How do you grip a site that sets greasy, aromatic side chains beside charged groups and loops full of polar backbone? That is the problem this peptidyl-prolyl cis-trans isomerase from a Chloroflexota bacterium poses for a nanobody. All structures and outcomes here are computed rather than measured, so real binding may differ.

Target: MLFVSIVCLSVACTPTAGSPSHPARGAATPGIAIASPKVNASWASFATGADKPHRTTADGLQISDVETGSGTVARTGDLLTVRYIMWLSDARQADSSDASGSPFKFTLGTGMVIQGWEEGVPGMAVGGTRRLVIPPNLAYGDRGVANASGVYVVPPNTTLVFIVQLVSDAGAA

Starting nanobody: QVQLQESGGGLVQPGGSLRLSCAASGSISSIAYMGWYRQPPGKQREWVATIALNGKLYYADSVKGRFAISRDNAKNTVYLQMNDLKPEDTAVYYCNAEKMVRSSWGQGTQVTVSS

Computed backbone of the complex, before any changes:
């Protein structure tokens, strides 16, 4: 069995036209084989920040500030460095910056990351940590993410849980 | 980081065909999806087609049966074969690569369909 280091970026611009009633909780489909990551990150868990207050955006993103940072506040156009862990809604870990072996850098607000991050990261201060509960329409939609063997890393219609820690903000280029 | 370079755009008459190419370079290992979006004049960018790492293909309803996406893994190139082109297909076409949470974009290639 090939263990695949899966790094997948998705802008789920696919229409979720006529979003039907979804199963409660948006859980990963039972019985589907899920690719196992080679490295599990352990600096946070699926439950990290679940006890914190949250706000929910109009399109269904849940945002909780697990730790408020004290540094620069992330704004559109800033070059950010983050750490993150991604779990499926059934608490299986599916990805992390640790699995990639390097800091994750991106420019906020430019379409370089999934929509749930474009909406959920603005306003984080450096040193802060957010829990993001991202519905499928702001992540990988009804396509999911499959590896080359056809085994899912993220099943179709799966809500994701992220812990995102803002490590640095280099400002606008 | 992934760099994407589109080519193959141009002027074509209604009913005609074009093939767009998108060459990927840089940190291209483990790209999960490659695809095409388009921005018609005065409109927002809209999704067109996607090819997954496992070869599964996805199309917007407006292009099903007319457009075909394919990939040449040896060249790290994705193609969009566009047949039976209509004036409403006029747009700047952008290549996109998705590598887990990261999304990369090319600079775009113009397709104009006019008589």
């Amino acid at each position: 069995m090939l263990f695949v280091s899966i790094v997948c970026l998705s802008v789920a611009c696919t229409p979720t036209a006529g979003s039907p009633s979804h199963p409660a909780r948006g859980a990963a489909t039972p019985g589907i084989a899920i690719a196992s990551p080679k490295v599990n990150a352990s600096w946070a868990s699926f439950a990290t920040g679940a006890d914190k207050p949250h706000r929910t955006t109009a399109d269904g993103l849940q945002i909780s500030d697990v730790e408020t940072g004290s540094g620069t506040v992330a704004r559109t156009g800033d070059l950010l460095t983050v750490r993150y862990i991604m779990w499926l809604s059934d608490a299986r870990q599916a990805d992390s910056s640790d699995a990639s072996g390097s800091p994750f850098k991106f420019t906020l607000g430019t379409g370089m990351v999934i929509q749930g991050w474009e909406e959920g990261v603005p306003g984080m201060a450096v040193g802060g940590t957010r829990r993001l509960v991202i519905p499928p329409n702001l992540a990988y939609g009804d396509r999911g993410v499959a590896n080359a063997s056809g085994v899912y890393v993220v099943p179709p219609n799966t809500t994701l849980v992220f812990i995102v820690q803002l490590v640095s903000d280099a400002g606008a280029a | 980081q992934v760099q994407l370079q589109e080519s193959g755009g141009g002027l074509v008459q209604p009913g005609g065909s074009l093939r767009l190419s998108c060459a990927a370079s840089g940190s291209i290992s483990s790209i999960a999806y490659m695809g095409w979006y388009r921005q018609p004049p005065g409109k927002q960018r809209e999704w067109v087609a996607t090819i997954a790492l496992n070869g599964k293909l996805y199309y917007a309803d407006s292009v099903k049966g007319r457009f075909a996406i394919s990939r040449d893994n040896a060249k790290n190139t994705v193609y969009l074969q566009m047949n039976d082109l209509k004036p409403e297909d006029t747009a700047v076409y952008y290549c996109n690569a998705e590598k887990m949470v990261r999304s990369s974009w090319g600079q775009g290639t113009q397709v104009t369909v006019s008589s």

Numbering runs sequentially along each chain, not by an antibody scheme. At the start, the binder's CDR3 lies against the target's strands and its G111–I114 loop, while CDR1 and CDR2 face the target's R143–A148 stretch. Each round mutates the best design so far, which I call the baseline.

Round 1 combines Y58→H in CDR2 with E98→Q in CDR3, and predicted binding is stronger. Histidine rests against target R143 as tyrosine did. The neutral glutamine gives up a salt bridge to that arginine and only grazes target I114. The binder also shifts, and its Y33 loses a hydrogen bond to the target's G144 backbone. These contacts don't explain the gain, but both mutations enter the baseline.

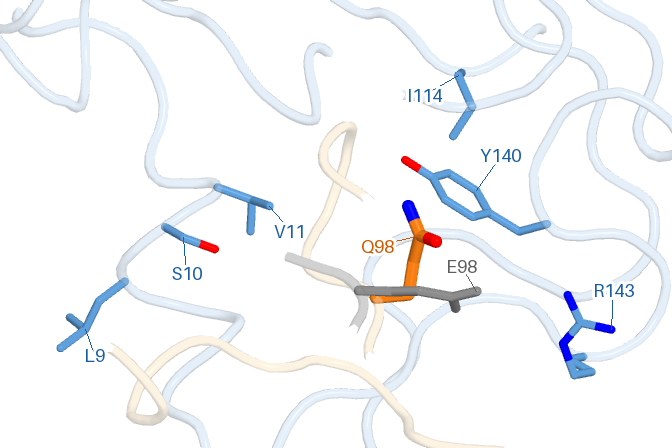
E98→Q near target I114, Y140 and R143, with the old side chain gray, the new one orange and target residues blue. Dashes in these pictures mark polar contacts in a single prediction; the discussion ignores those that don't recur across predictions.

Round 2 tries S30→D in CDR1 and M100→A in CDR3. Predicted affinity decreases sharply, and the binder can no longer be placed reliably. S30 had no lasting contact, whereas M100 lay against target D95 and V145. Removing most of the methionine side chain is the likelier cause, though the added charge could contribute.

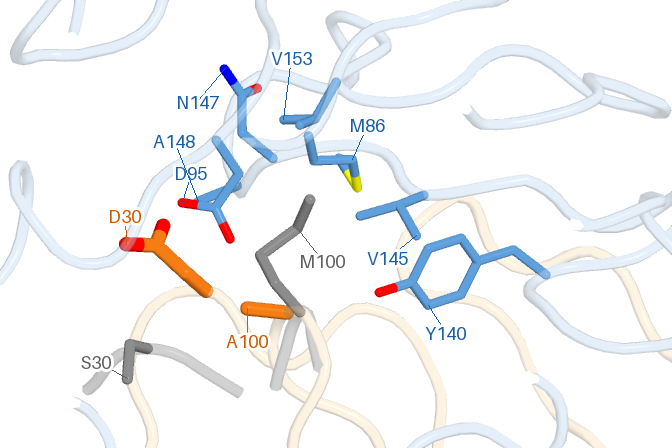
M100→A and S30→D, with target M86, D95, Y140 and V145.

With N54→K in CDR2 and R102→K in CDR3, round 3 is predicted to be severely damaging. N54 had touched target A146 and G150, while R102 leaned on target F104 and hydrogen-bonded to the K105 backbone. Lysine keeps arginine's charge but lacks its flat guanidinium group, which may matter. With no trustworthy complex to inspect, neither mutation can be singled out.

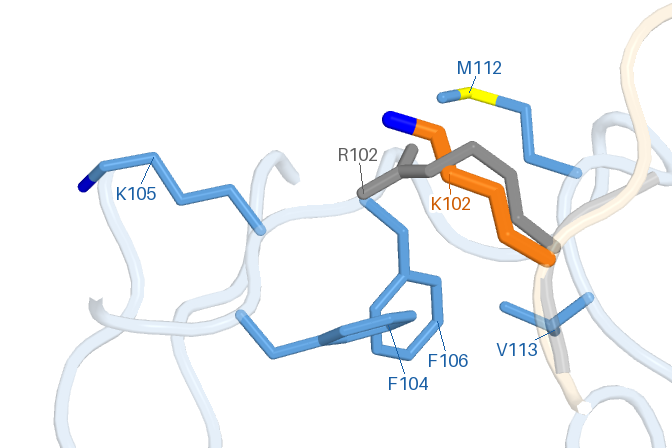
R102→K beside target F104, K105 and F106.

Round 4 brings Y33→Q in CDR1 and S103→Q in CDR3, and predicted affinity increases greatly. Position 33 trades a hydrogen bond with target R143 for one with the G144 backbone. Q103 keeps serine's backbone pairing and packing with target M112, but its longer side chain also lies along V113, and it hydrogen-bonds to the G111 and V113 backbone. Amides plausibly suit such accessible loop backbone. The binder repositions too, bringing its framework Y37 and W47 onto target R143. Both mutations are kept and share the credit.

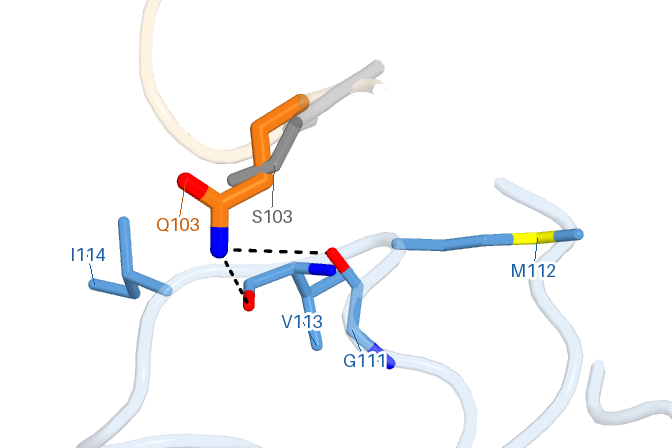
S103→Q beside target G111, M112, V113 and I114.

In round 5, M100→F with Q103→L is computed to be unfavorable. Phenylalanine meets the same target residues as the baseline methionine, now M86, D95 and V153. Leucine keeps the packing at 103 but cannot make side-chain hydrogen bonds. Binder Y37 also loses its bond to target R143, and binder W105 its packing against target G111.

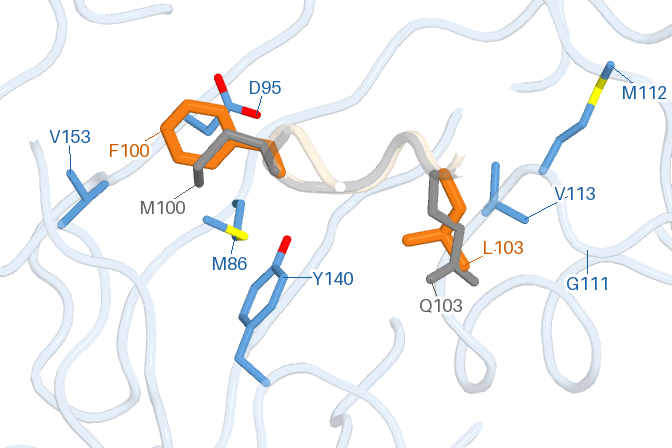
M100→F and Q103→L, with target M86, D95, M112, V113 and V153.

Round 6 pairs N54→S with Q103→K and is predicted to be tolerated, with essentially no change, so the baseline stays. Serine holds target A148 but releases G150. Lysine extends along target M112, V113 and I114. The glutamine's hydrogen bonds and the same framework contacts disappear as in round 5, which suggests that they are dispensable or that the added packing compensates.

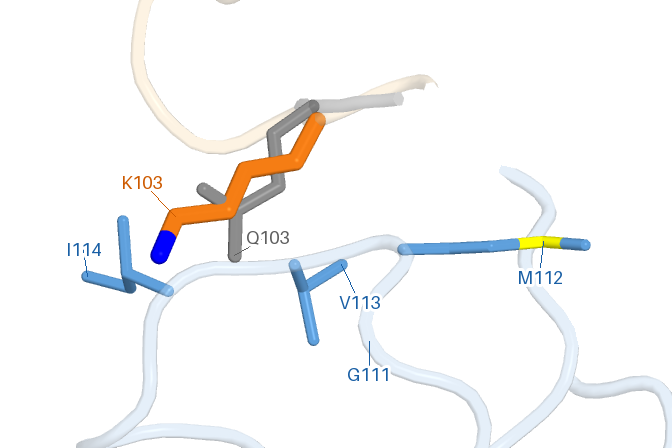
Q103→K alongside the target's G111–I114 loop.

T50→I in CDR2 and V101→A in CDR3 make up round 7, where predicted binding is much weaker and no credible binding arrangement emerges. V101 had nestled among target Y84, F104, W117 and F162, an aromatic pocket that alanine probably underfills. T50 had touched target R143, where a bulkier, nonpolar isoleucine might also fit poorly.

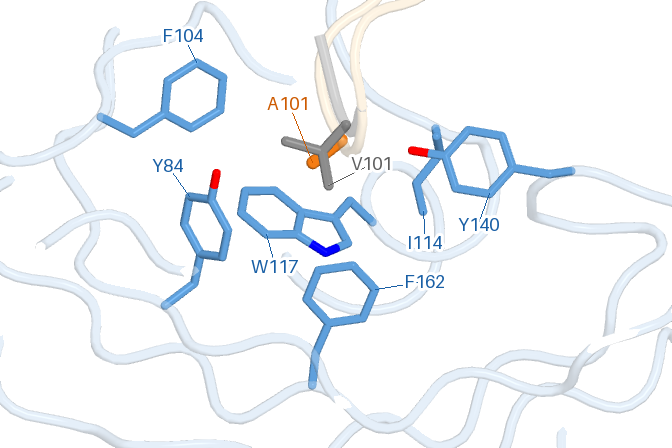
V101→A among target Y84, F104, W117 and F162.

Round 8 takes V101→A with Q103→E, a pair computed to be strongly unfavorable. The binder shifts, and although both positions keep their main-chain hydrogen bonds, alanine reaches only W117 in the target's pocket. Glutamate loses the packing and side-chain bonds of glutamine, and it cannot donate to backbone carbonyls. Both rounds containing V101→A point to the value of filling the pocket, though neither isolates it.

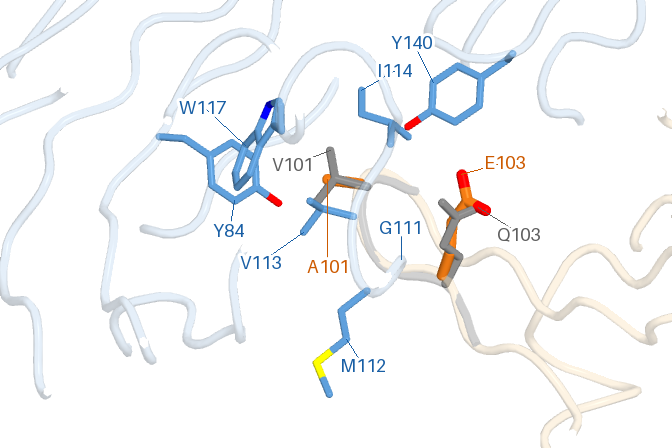
V101→A and Q103→E, with target Y84, M112, I114 and W117.

For round 9, the mutations are N54→W and M100→Y, and predicted affinity decreases steeply. Tryptophan adds contact with target S149 and a hydrogen bond to the N147 backbone, while tyrosine loses methionine's contact with target M86. A rigid, polar-tipped ring may suit that spot badly, or tryptophan's bulk may cost more than its contacts return.

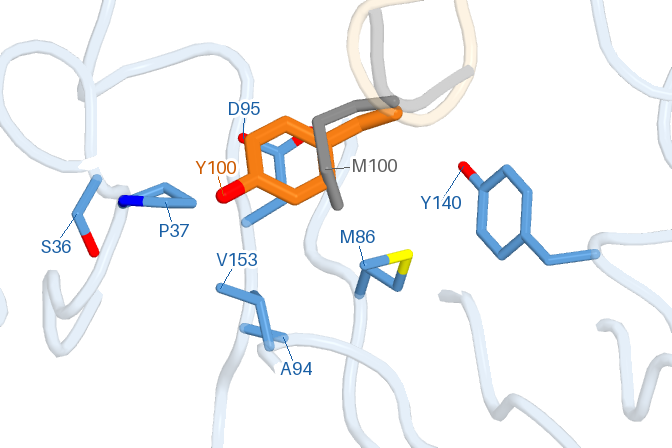
M100→Y near target M86, D95, Y140 and V153.

Round 10 introduces L53→G in CDR2 and Q103→A. Predicted binding is far weaker. Leucine had covered target N147 and A148, which glycine hardly reaches, and alanine retains only target M112. The binder moves, its Y37 and N54 losing their holds on target R143 and A148 respectively. Trimming side chains against both loops probably leaves too little surface buried.

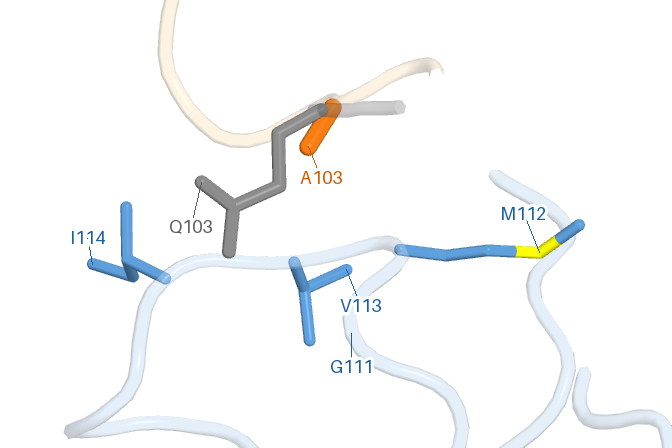
Q103→A facing target G111, M112, V113 and I114.

T50→A plus R102→L, in round 11, is predicted to be highly damaging. Alanine all but loses contact with target R143. Leucine still lies against target F104 but cannot bond to the K105 backbone. Together with round 3, this hints that neither charge nor greasiness alone replaces the arginine, although each test includes another mutation.

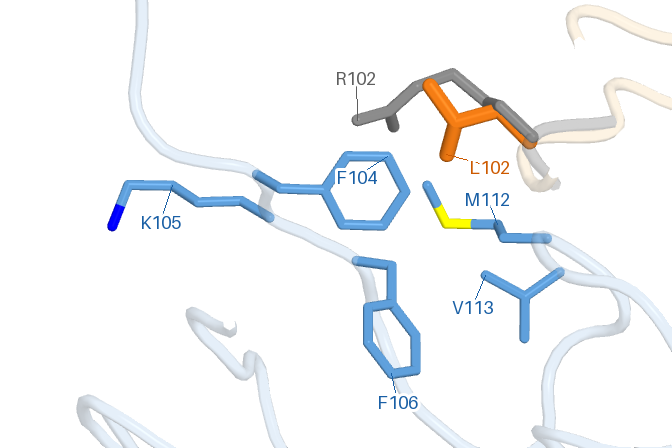
R102→L next to target F104, K105 and F106.

Round 12 tests Q33→S and M100→L, and predicted affinity decreases. Serine appears too short to keep the bond to the target's G144 backbone. Leucine stays against target D95 but exchanges M86 and V153 for V145, so a branched side chain may not follow the path that methionine takes.

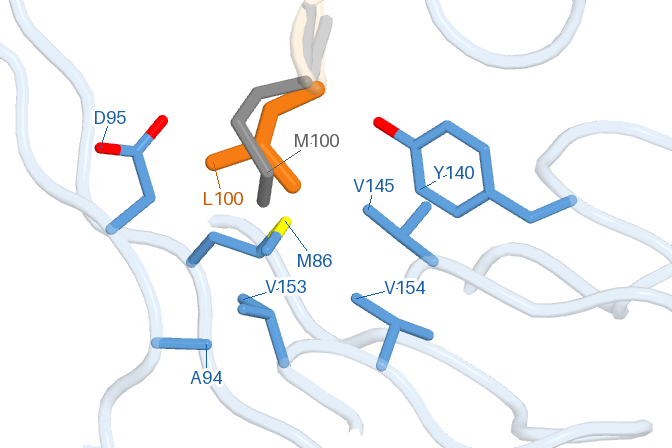
M100→L with target M86, D95, V145 and V153.

In round 13, N54→S and Q98→E are computed to be favorable, and both join the baseline. Serine keeps contact with target A148. The restored glutamate stays against target Y140 and regains the salt bridge with R143. As the binder settles differently, its W47, V101 and Q103 pick up target D142, V113 and I114 respectively, though Q103 loses its bond to the V113 backbone. The salt bridge is a tempting explanation, but round 1 improved while removing it, so its value may depend on the surrounding interface.

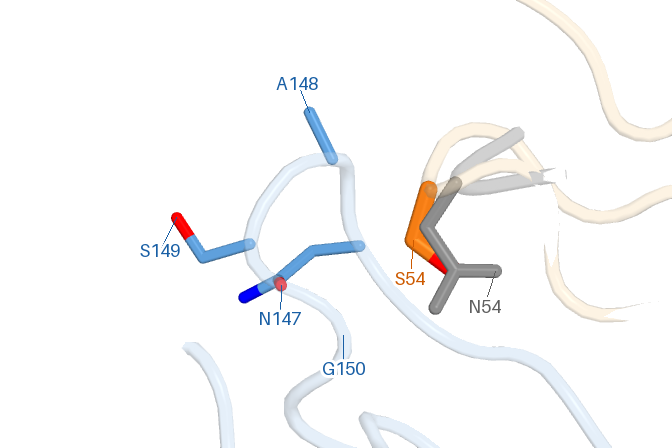
N54→S beside target N147, A148, S149 and G150.

Round 14 applies M100→F and Q103→W, and predicted binding is much weaker. Phenylalanine loses target M86. Tryptophan keeps the backbone pairing with target M112, but its ring lies against I114 and Y140, leaving M112 and V113. Every round with a ring at binder position 100 has lost ground, always alongside another mutation.

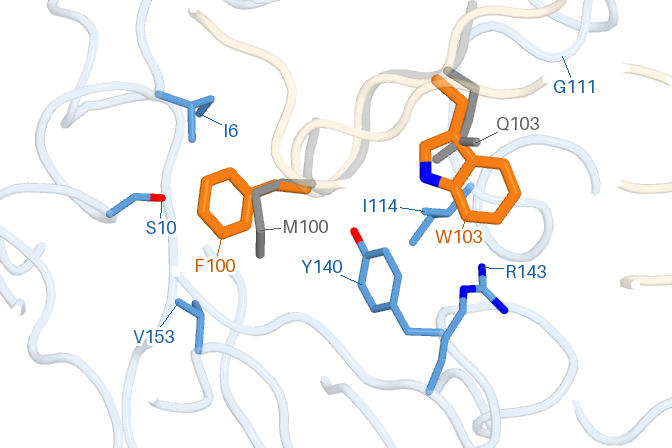
M100→F and Q103→W, with target G111, I114, Y140 and V153.

Round 15 changes neighbors in CDR3, E98→R and K99→V, and is predicted to be very damaging, leaving no dependable placement of the binder. Arginine puts a positive charge where glutamate paired with target R143, so repulsion is a reasonable inference. K99 had no persistent target contact, but valine there could alter the loop's shape.

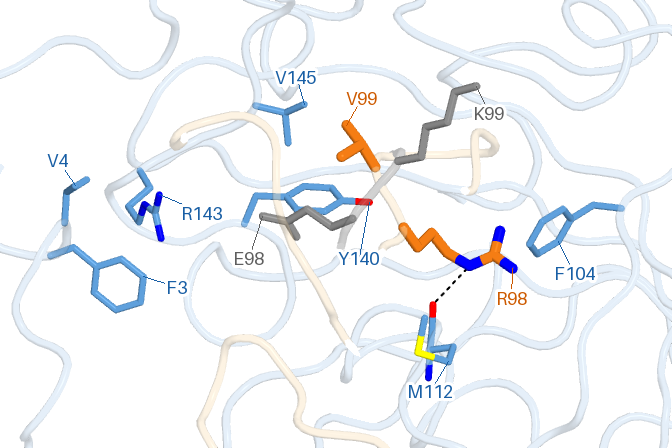
E98→R and K99→V, with target Y140, R143 and V145.

The best design overall comes from round 13, with far stronger predicted binding than the start and a confidently modelled interface. It carries Y33→Q, N54→S, Y58→H and S103→Q, with position 98 back at glutamate.

Final nanobody: QVQLQESGGGLVQPGGSLRLSCAASGSISSIAQMGWYRQPPGKQREWVATIALSGKLHYADSVKGRFAISRDNAKNTVYLQMNDLKPEDTAVYYCNAEKMVRQSWGQGTQVTVSS

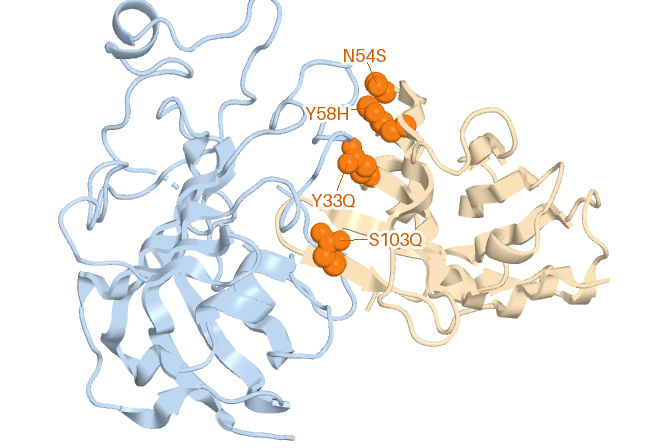
The final complex, with the target pale blue, the binder pale orange and side chains that differ from the start as orange spheres.

For this target, the predictions favor a closely fitted CDR3, bearing in mind that every mutation was tested in a pair. Binder V101 supplies a branched hydrophobe for the aromatic pocket, and flexible M100 reaches target M86 and V153. Binder R102 combines packing with a hydrogen bond to the target's backbone. Position 103 suits a long, unbranched, polar-tipped side chain along target M112–I114, with glutamine in the best design and lysine apparently tolerated.

Around that core, the predictions favor surrounding target R143 with the binder's acidic E98, together with its Y37, W47, T50 and H58. Binder Q33, L53 and a small polar residue at 54 hold the adjoining loop. They disfavor shrinking the contact residues, rings at 100, acidic or bulky aromatic residues at 103, large residues at 54, and a positive charge at 98.